# Nanobody design against a DUF469 domain-containing protein

The target was a DUF469 domain-containing protein.

Target sequence: MATNRSRRLRKKLHIDEFQELGFSVAWRFPEGTSEEQIDQTVDAFINEVIEPNKLAFDGSGYLVWEGLICKQEIGKCTEEHQATVRSWLEGRGFEDVRISELFDVWWD

Starting nanobody, numbered sequentially: QLQLVESGGGLVQAGGSLRLSCTASGSGSLMGWFRQGPGKEREFVAVISSSGTITYYVDSVKGRFTISRDNAKNTLYLQMNSLKSEDTAVYYCAARESIFSSEKYWGKGTRVTVSS

Predicted complex (target, then binder):
């Protein structure tokens, strides 16, 4: 009840007028993976997935990586973006790929 | 539970500058600033990603406000320049503890008053 009212009020605010959907991704490298191999894989991820789709990626890690993915400009990520990211990572052999639901970057 | 404490609010003349700080009790992921003016609803101001590479601003503050963070100190900043009377508000720090959680944590706010 209170949640539904809050969503209604938020849609009347300036914040609700410009939704920015993004999602989170996590994966891990096997033990013993070198820093060079990690850097090369992340660079490939950026060059082959992130940039061609006009996305931005803010991630970090050593063996375990986590990051936020959103559009380079104001806009909404889509389920197709989530699928592309998952497919690329799984295609590189990562087994424990986690991808969040789409969420508004500045919503609760 | 992530705890957030804002500071740096005060009284400032229009055209002036002020820097807000928000210290977190631990690592935050997505962090941001919101504000609530007198008699108004809370509105989004700015947000910054974990490493600081992605930022968004509400149009009314673009070019005047800069969001930044120092992860070594678990501290979020808002540099406010060219302040206007309409910037008068209580400013709230907000954060998500994990980029996989929808839960937000809020500070208690710091008051900024811009006088002519």
């Amino acid at each position: 009840m209170a949640t539904n009212r809050s969503r209604r009020l938020r849609k009347k605010l300036h914040i609700d007028e410009f939704q920015e959907l993004g999602f989170s991704v996590a994966w891990r490298f096997p033990e013993g993976t070198s820093e060079e191999q990690i850097d090369q894989t992340v660079d490939a991820f950026i060059n082959e997935v992130i940039e061609p789709n006009k996305l931005a990626f803010d991630g970090s890690g050593y063996l375990v990586w986590e990051g936020l993915i959103c559009k380079q400009e104001i806009g909404k990520c889509t389920e197709e973006h989530q699928a592309t990211v998952r497919s690329w990572l799984e295609g590189r052999g990562f087994e424990d790929v986690r991808i969040s639901e789409l969420f508004d970057v500045w919503w609760d | 539970q992530l705890q957030l404490v804002e500071s740096g609010g005060g009284l400032v003349q229009a055209g002036g500058s002020l820097r807000l700080s928000c210290t977190a009790s631990g690592s935050g992921s997505l962090m941001g600033w919101f504000r609530q003016g007198p008699g108004k609803e809370r509105e989004f101001v700015a947000v910054i990603s974990s490493s600081g590479t992605i930022t968004y601003y509400v149009d009314s503050v673009k070019g005047r406000f800069t969001i930044s963070r120092d992860n070594a100190k678990n501290t979020l900043y808002l540099q406010m320049n060219s302040l206007k009377s309409e910037d008068t508000a209580v400013y709230y720090c907000a954060a998500r503890e994990s980029i996989f959680s929808s839960e937000k944590y809020w500070g208690k706010g710091t008051r900024v008053t811009v006088s002519s």

Every structure and binding outcome here was computed, not measured.

Trial 1. The binder was mutated from S to K at position 49, I to N at 54 and S to H at 102. S49 had hydrogen-bonded to target D58, I54 had rested against target A56, D58 and C70, and S102 had no steady partner. Predicted binding was weaker, with no reliable pose. Crowding at 49 or lost hydrophobic packing at 54 may have contributed.

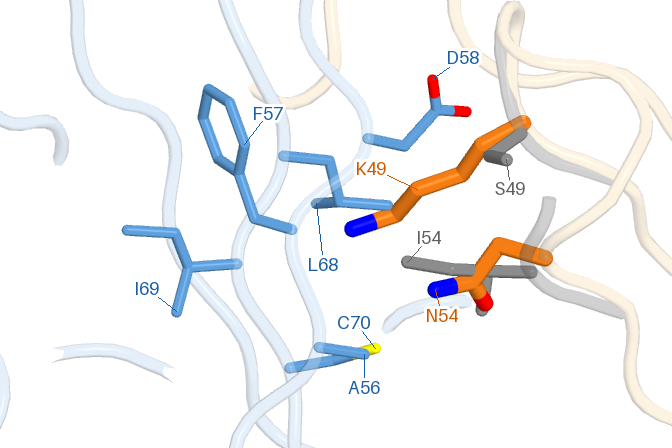
S to K at 49 and I to N at 54, overlaid on the earlier pose near target A56, D58 and C70, with old side chains gray, new ones orange and target residues blue. Here and below, any dashes link polar atoms that lie close in one sampled model; a bond that most other predictions lack is treated as absent in the text.

Trial 2. The starting design, still the incumbent, received S to R at position 51, I to Y at 54 and K to Y at 104. S51 had hydrogen-bonded to target D58, I54 had packed beside it, and K104 had formed a salt bridge with target D108. This variant was expected to be a weaker binder. Its placement was uncertain, perhaps because the bulkier side chains fitted poorly.

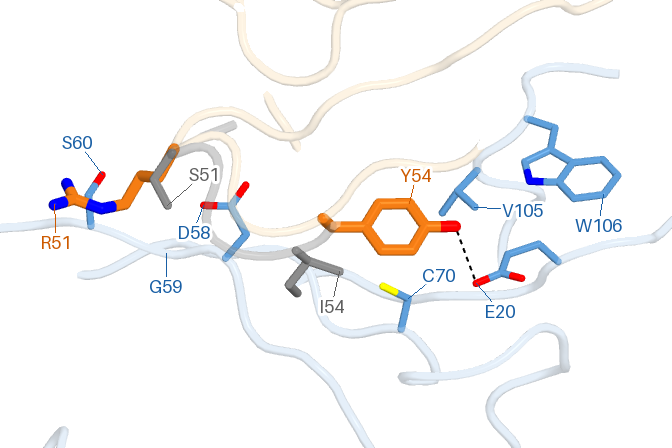
I to Y at 54 and S to R at 51, near target D58, C70 and W106.

Trial 3. S to K at position 51 accompanied F to Y at 100. S51 had bonded to target D58, while F100 had lain against target S24, V25, A26, R98 and S100. Predicted binding weakened, and no dependable pose emerged. Burying tyrosine's hydroxyl could have been costly, though the lysine may also have mattered.

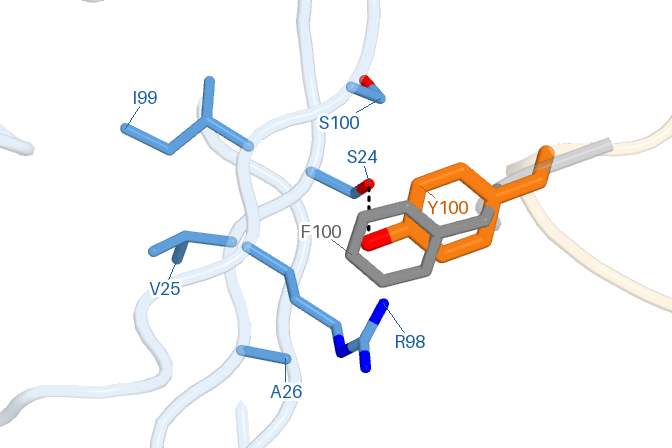
F to Y at 100, beside target S24, V25, A26 and R98.

Trial 4. A lone mutation, S to L at position 51, replaced a serine that had bonded to target D58 through both backbone and side chain. Predicted binding was stronger, and this became the incumbent. L51 kept the backbone bond and packed against target D58 and G59, while binder T53 gained a hydrogen bond to D58. Covering this strand was apparently worth more than the serine's hydroxyl.

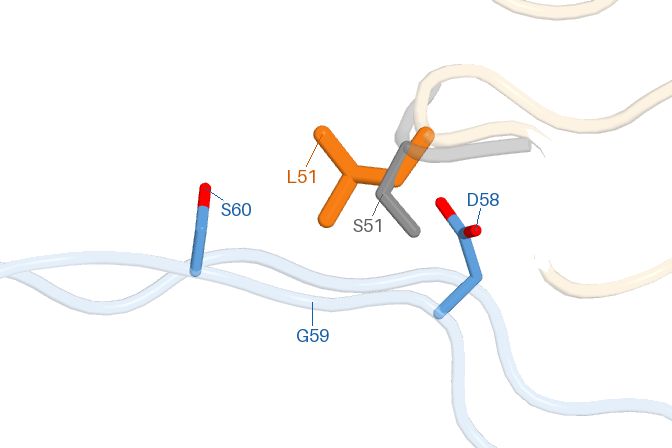
S to L at 51, with target D58, G59 and S60.

Trial 5. L to I at position 51 and F to N at 100 altered the leucine against target D58 and G59 and the ring over target S24 to A26. The result was expected to be a much weaker binder and could not be placed reliably. Small, polar asparagine probably could not replace the ring's packing, although its effect was not isolated.

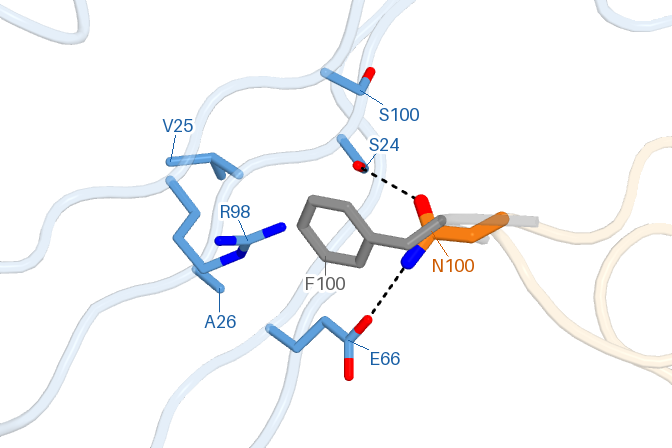
F to N at 100, among target S24, V25, A26 and R98.

Trial 6. I to P at position 99 changed a residue that had touched target S24, E66 and G67, with a backbone hydrogen bond to S24. Predicted binding was about the same, so the incumbent stayed. In a shifted pose, proline kept that bond and the packing against E66, while binder F100 lost its E66 contact. Isoleucine's additional packing seemed to matter little.

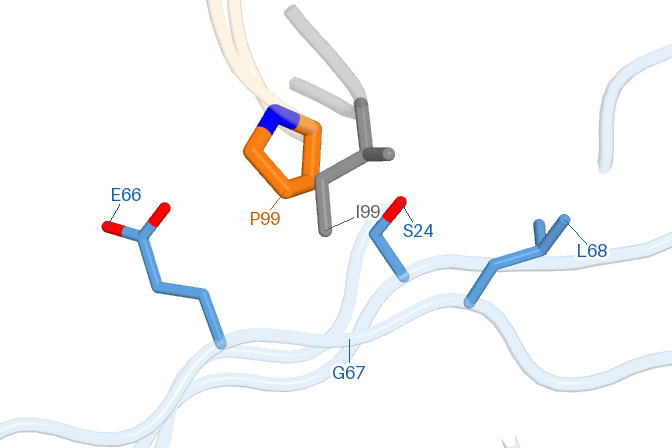
I to P at 99, facing target S24, E66 and G67.

Trial 7. I to M at position 54 was paired with F to Y at 100. The old residues had covered the target's A56, D58 and C70 patch and its V25 region, respectively. Predicted binding was much weaker, without a trustworthy pose. This second setback involving Y100 suggested that the site disfavored a hydroxyl, but flexible methionine could have shared the blame.

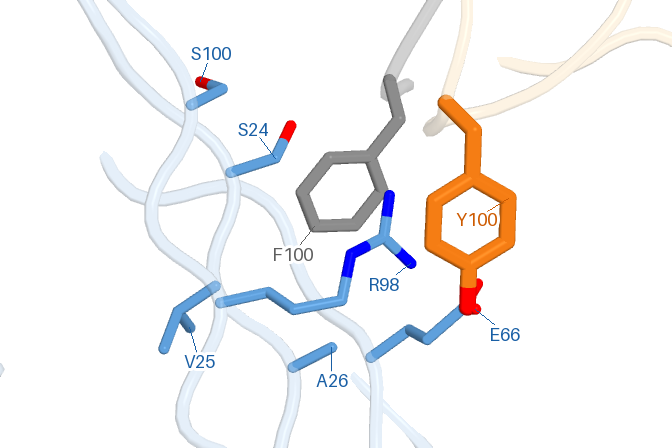
F to Y at 100, overlaid on the earlier pose near target V25, A26 and R98.

Trial 8. The mutations were I to V at position 54, F to K at 100 and K to F at 104, whose old side chains had met the target around C70, V25 and W107, respectively. A much weaker binder was predicted, and its contacts were unresolved. Lysine may have been a poor substitute for a nonpolar ring beside positively charged target R98.

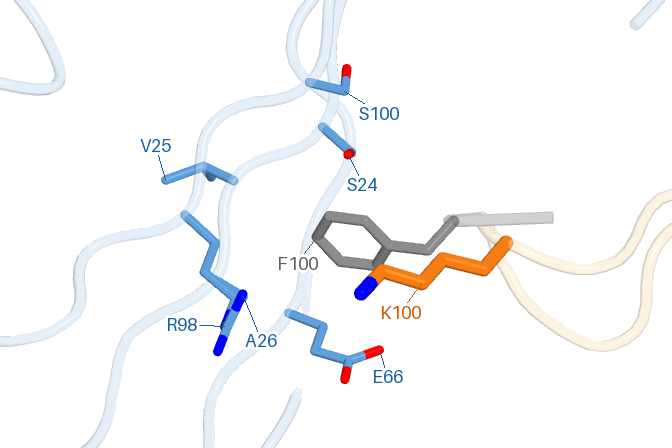
F to K at 100, near target V25, E66 and R98.

Trial 9. This trial combined L to P at position 51, A to V at 94 and K to M at 104. L51 had bonded through its backbone to target D58, and the other two had touched target W107. Predicted binding fell sharply, leaving no credible pose. Proline, which is rigid and lacks a backbone NH, might have disrupted the bonding to D58.

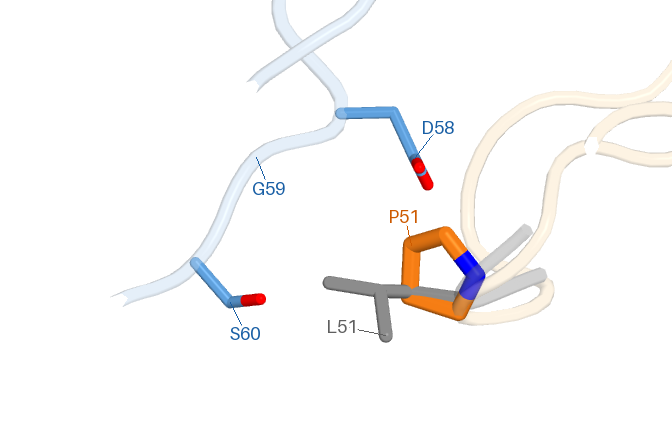
L to P at 51, overlaid on the earlier pose beside target D58, G59 and S60.

Trial 10. I to A at position 54 came with R to F at 96. I54 had contacted target A56, D58 and C70, and R96 had leaned on target F103 and W107. The variant was expected to bind much more weakly. No pose was convincing, but alanine plausibly left a gap where isoleucine had packed.

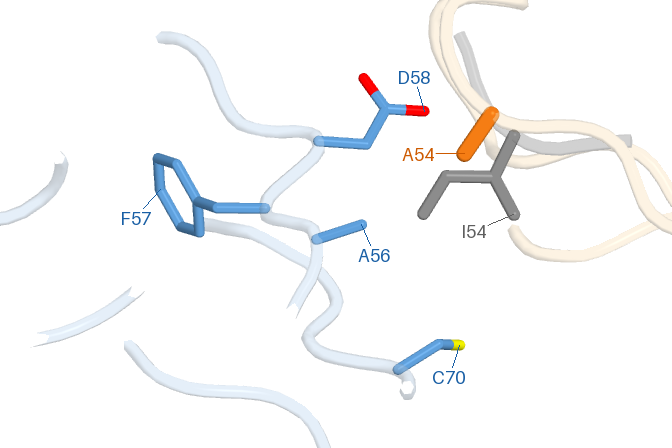
I to A at 54, opposite target A56, D58 and C70.

Trial 11. The incumbent received S to R at position 50, T to R at 53 and I to Y at 99. S50 had only grazed target D58, T53 had hydrogen-bonded to it, and binder I99 had touched target S24, E66 and G67. Predicted binding was much stronger, and all three were carried forward. R50 made a backbone bond to D58, while R53 formed a salt bridge with it and bonded to target G59's backbone. Y99 added a backbone bond to E66, and both it and binder I54 reached target L68. Charge pairing and broader packing could both have helped.

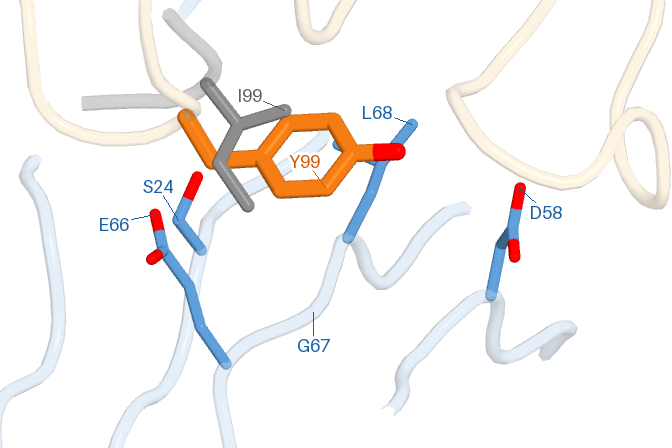
I to Y at 99, with target S24, E66, G67 and L68.

Trial 12. T to I at position 55 changed a residue without a steady target contact, and R to K at 96 changed one resting on target F103. The variant was expected to be a stronger binder and became the incumbent. K96 packed against target W107 instead, I55 still had no steady partner, and binder R50 lost its backbone bond to target D58. The tryptophan contact may have helped, though these changes did not clearly explain the gain.

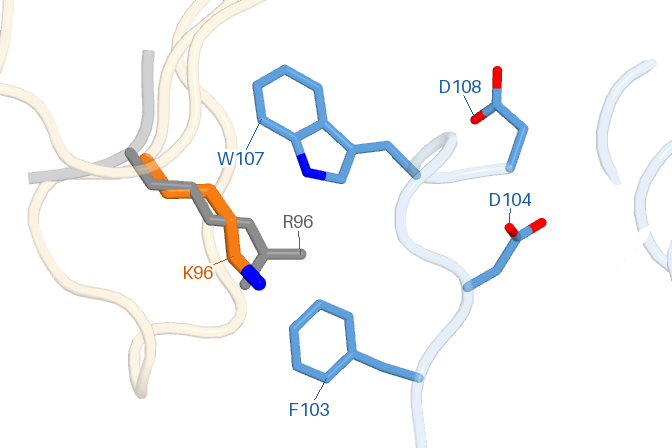
R to K at 96, near target F103 and W107.

Trial 13. Y to F at position 99 was combined with K to P at 104. Y99 had made backbone bonds to target S24 and E66, and K104 had bonded to target W107's backbone. Predicted binding was far weaker. Both positions kept their packing, but the E66 and W107 bonds vanished, as did binder F100's contact with E66. Either the missing hydroxyl or proline's rigidity could have unsettled the loop.

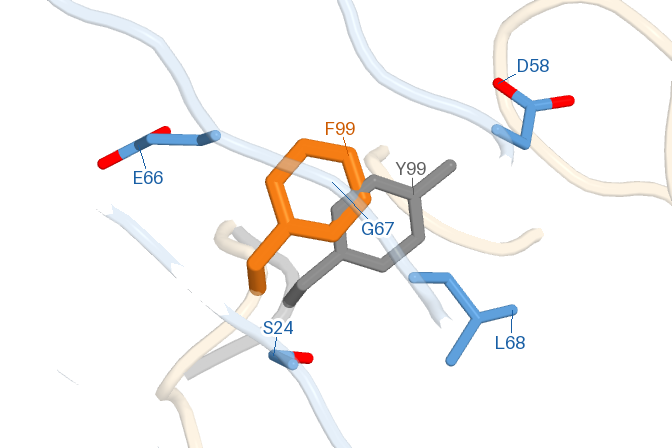
Y to F at 99, beside target S24, E66 and L68.

Trial 14. R to K at position 53 and K to V at 104 replaced residues that had packed against and bonded to target D58 and W107, respectively. Predicted binding was essentially unchanged, and the incumbent remained. K53 preserved arginine's contacts, whereas V104 kept only the packing. Binder E41 gained a salt bridge to target R7, and binder Y99 a hydrogen bond to D58. The lost W107 bond was apparently dispensable or compensated.

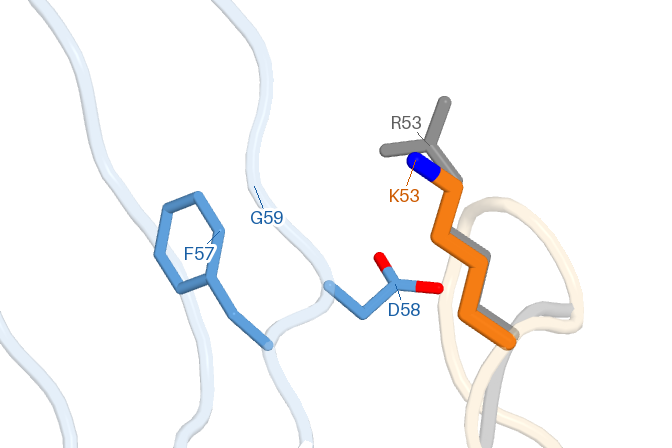
R to K at 53, alongside target F57, D58 and G59.

Trial 15. The mutations were L to N at position 30, R to E at 50 and A to V at 94. L30 had packed against target V105 and W107, R50 had brushed target D58 and S60, and A94 had just reached W107. This was expected to be a much weaker binder. N30 lost V105, and binder G52 and Y99 lost backbone bonds to target D58 and E66, respectively. E50 bonded through its backbone to D58, binder R53 regained its salt bridge and V94 packed against W107. Lost hydrophobic cover or added negative charge near D58 may have outweighed those gains.

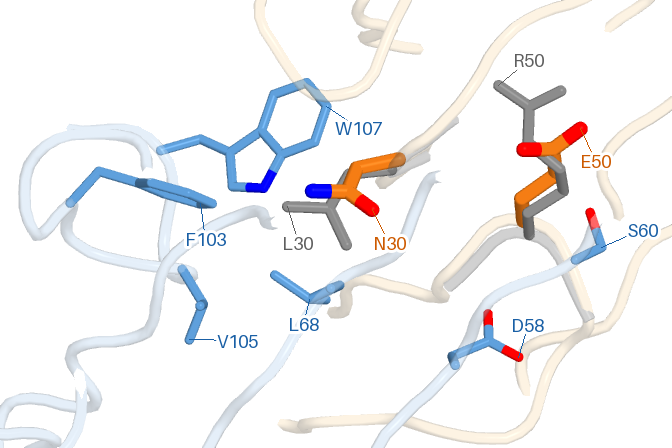
L to N at 30 and R to E at 50, with target D58, V105 and W107.

Trial 16. R to Y at position 53 accompanied F to D at 100. R53 had engaged target D58, and F100 had spanned target S24 to A26, E66 and R98 to S100. Predicted binding weakened greatly. Y53 retained the D58 contacts, but D100 traded all the ring's packing for a salt bridge to R98. Binder Y99 and K104 also lost their bonds to target S24 and W107. Removing the ring was the likelier cause.

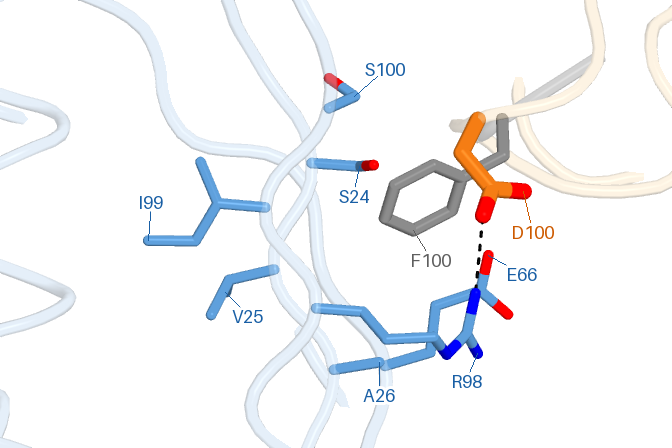
F to D at 100, among target S24, V25, A26 and R98.

The best design came from trial 12 and was expected to be a much stronger binder than the start. It carried S to R at position 50, S to L at 51, T to R at 53, T to I at 55, R to K at 96 and I to Y at 99.

Final sequence: QLQLVESGGGLVQAGGSLRLSCTASGSGSLMGWFRQGPGKEREFVAVISRLGRIIYYVDSVKGRFTISRDNAKNTLYLQMNSLKSEDTAVYYCAAKESYFSSEKYWGKGTRVTVSS

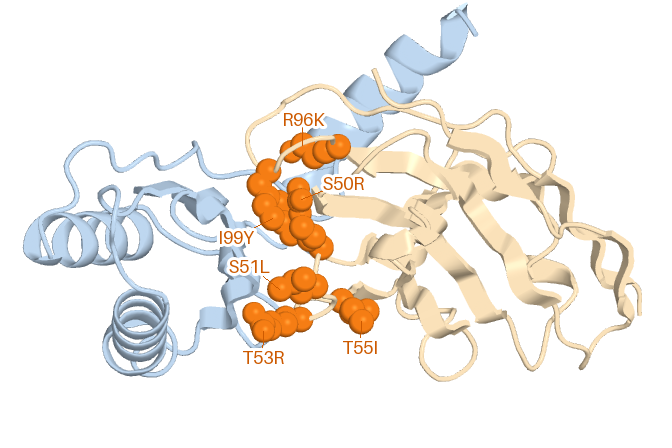
The final complex, with the target pale blue, the binder pale orange and side chains differing from the start as orange spheres.

Overall, the predictions favored a binder that engaged three target regions. Around target D58, they favored hydrogen bonds from binder S49 and the backbone of 51 to 53, hydrophobic L51 and I54, and arginine or lysine at 53. Across the target strands bearing S24 to A26 and E66 to L68, they favored aromatic binder residues, tyrosine at 99 and phenylalanine at 100. At the target's V105 to W107 loop, the preferred design packed with L30, F34, F44, Y56, K96 and K104, although valine was tolerated at 104.

The predictions argued against replacing binder F100 or I54 and, more tentatively, against proline at 51 or 104, a polar residue at 30 and an acid at 50. All those warnings came from combined mutations, and only leucine at 51 improved predicted binding in isolation.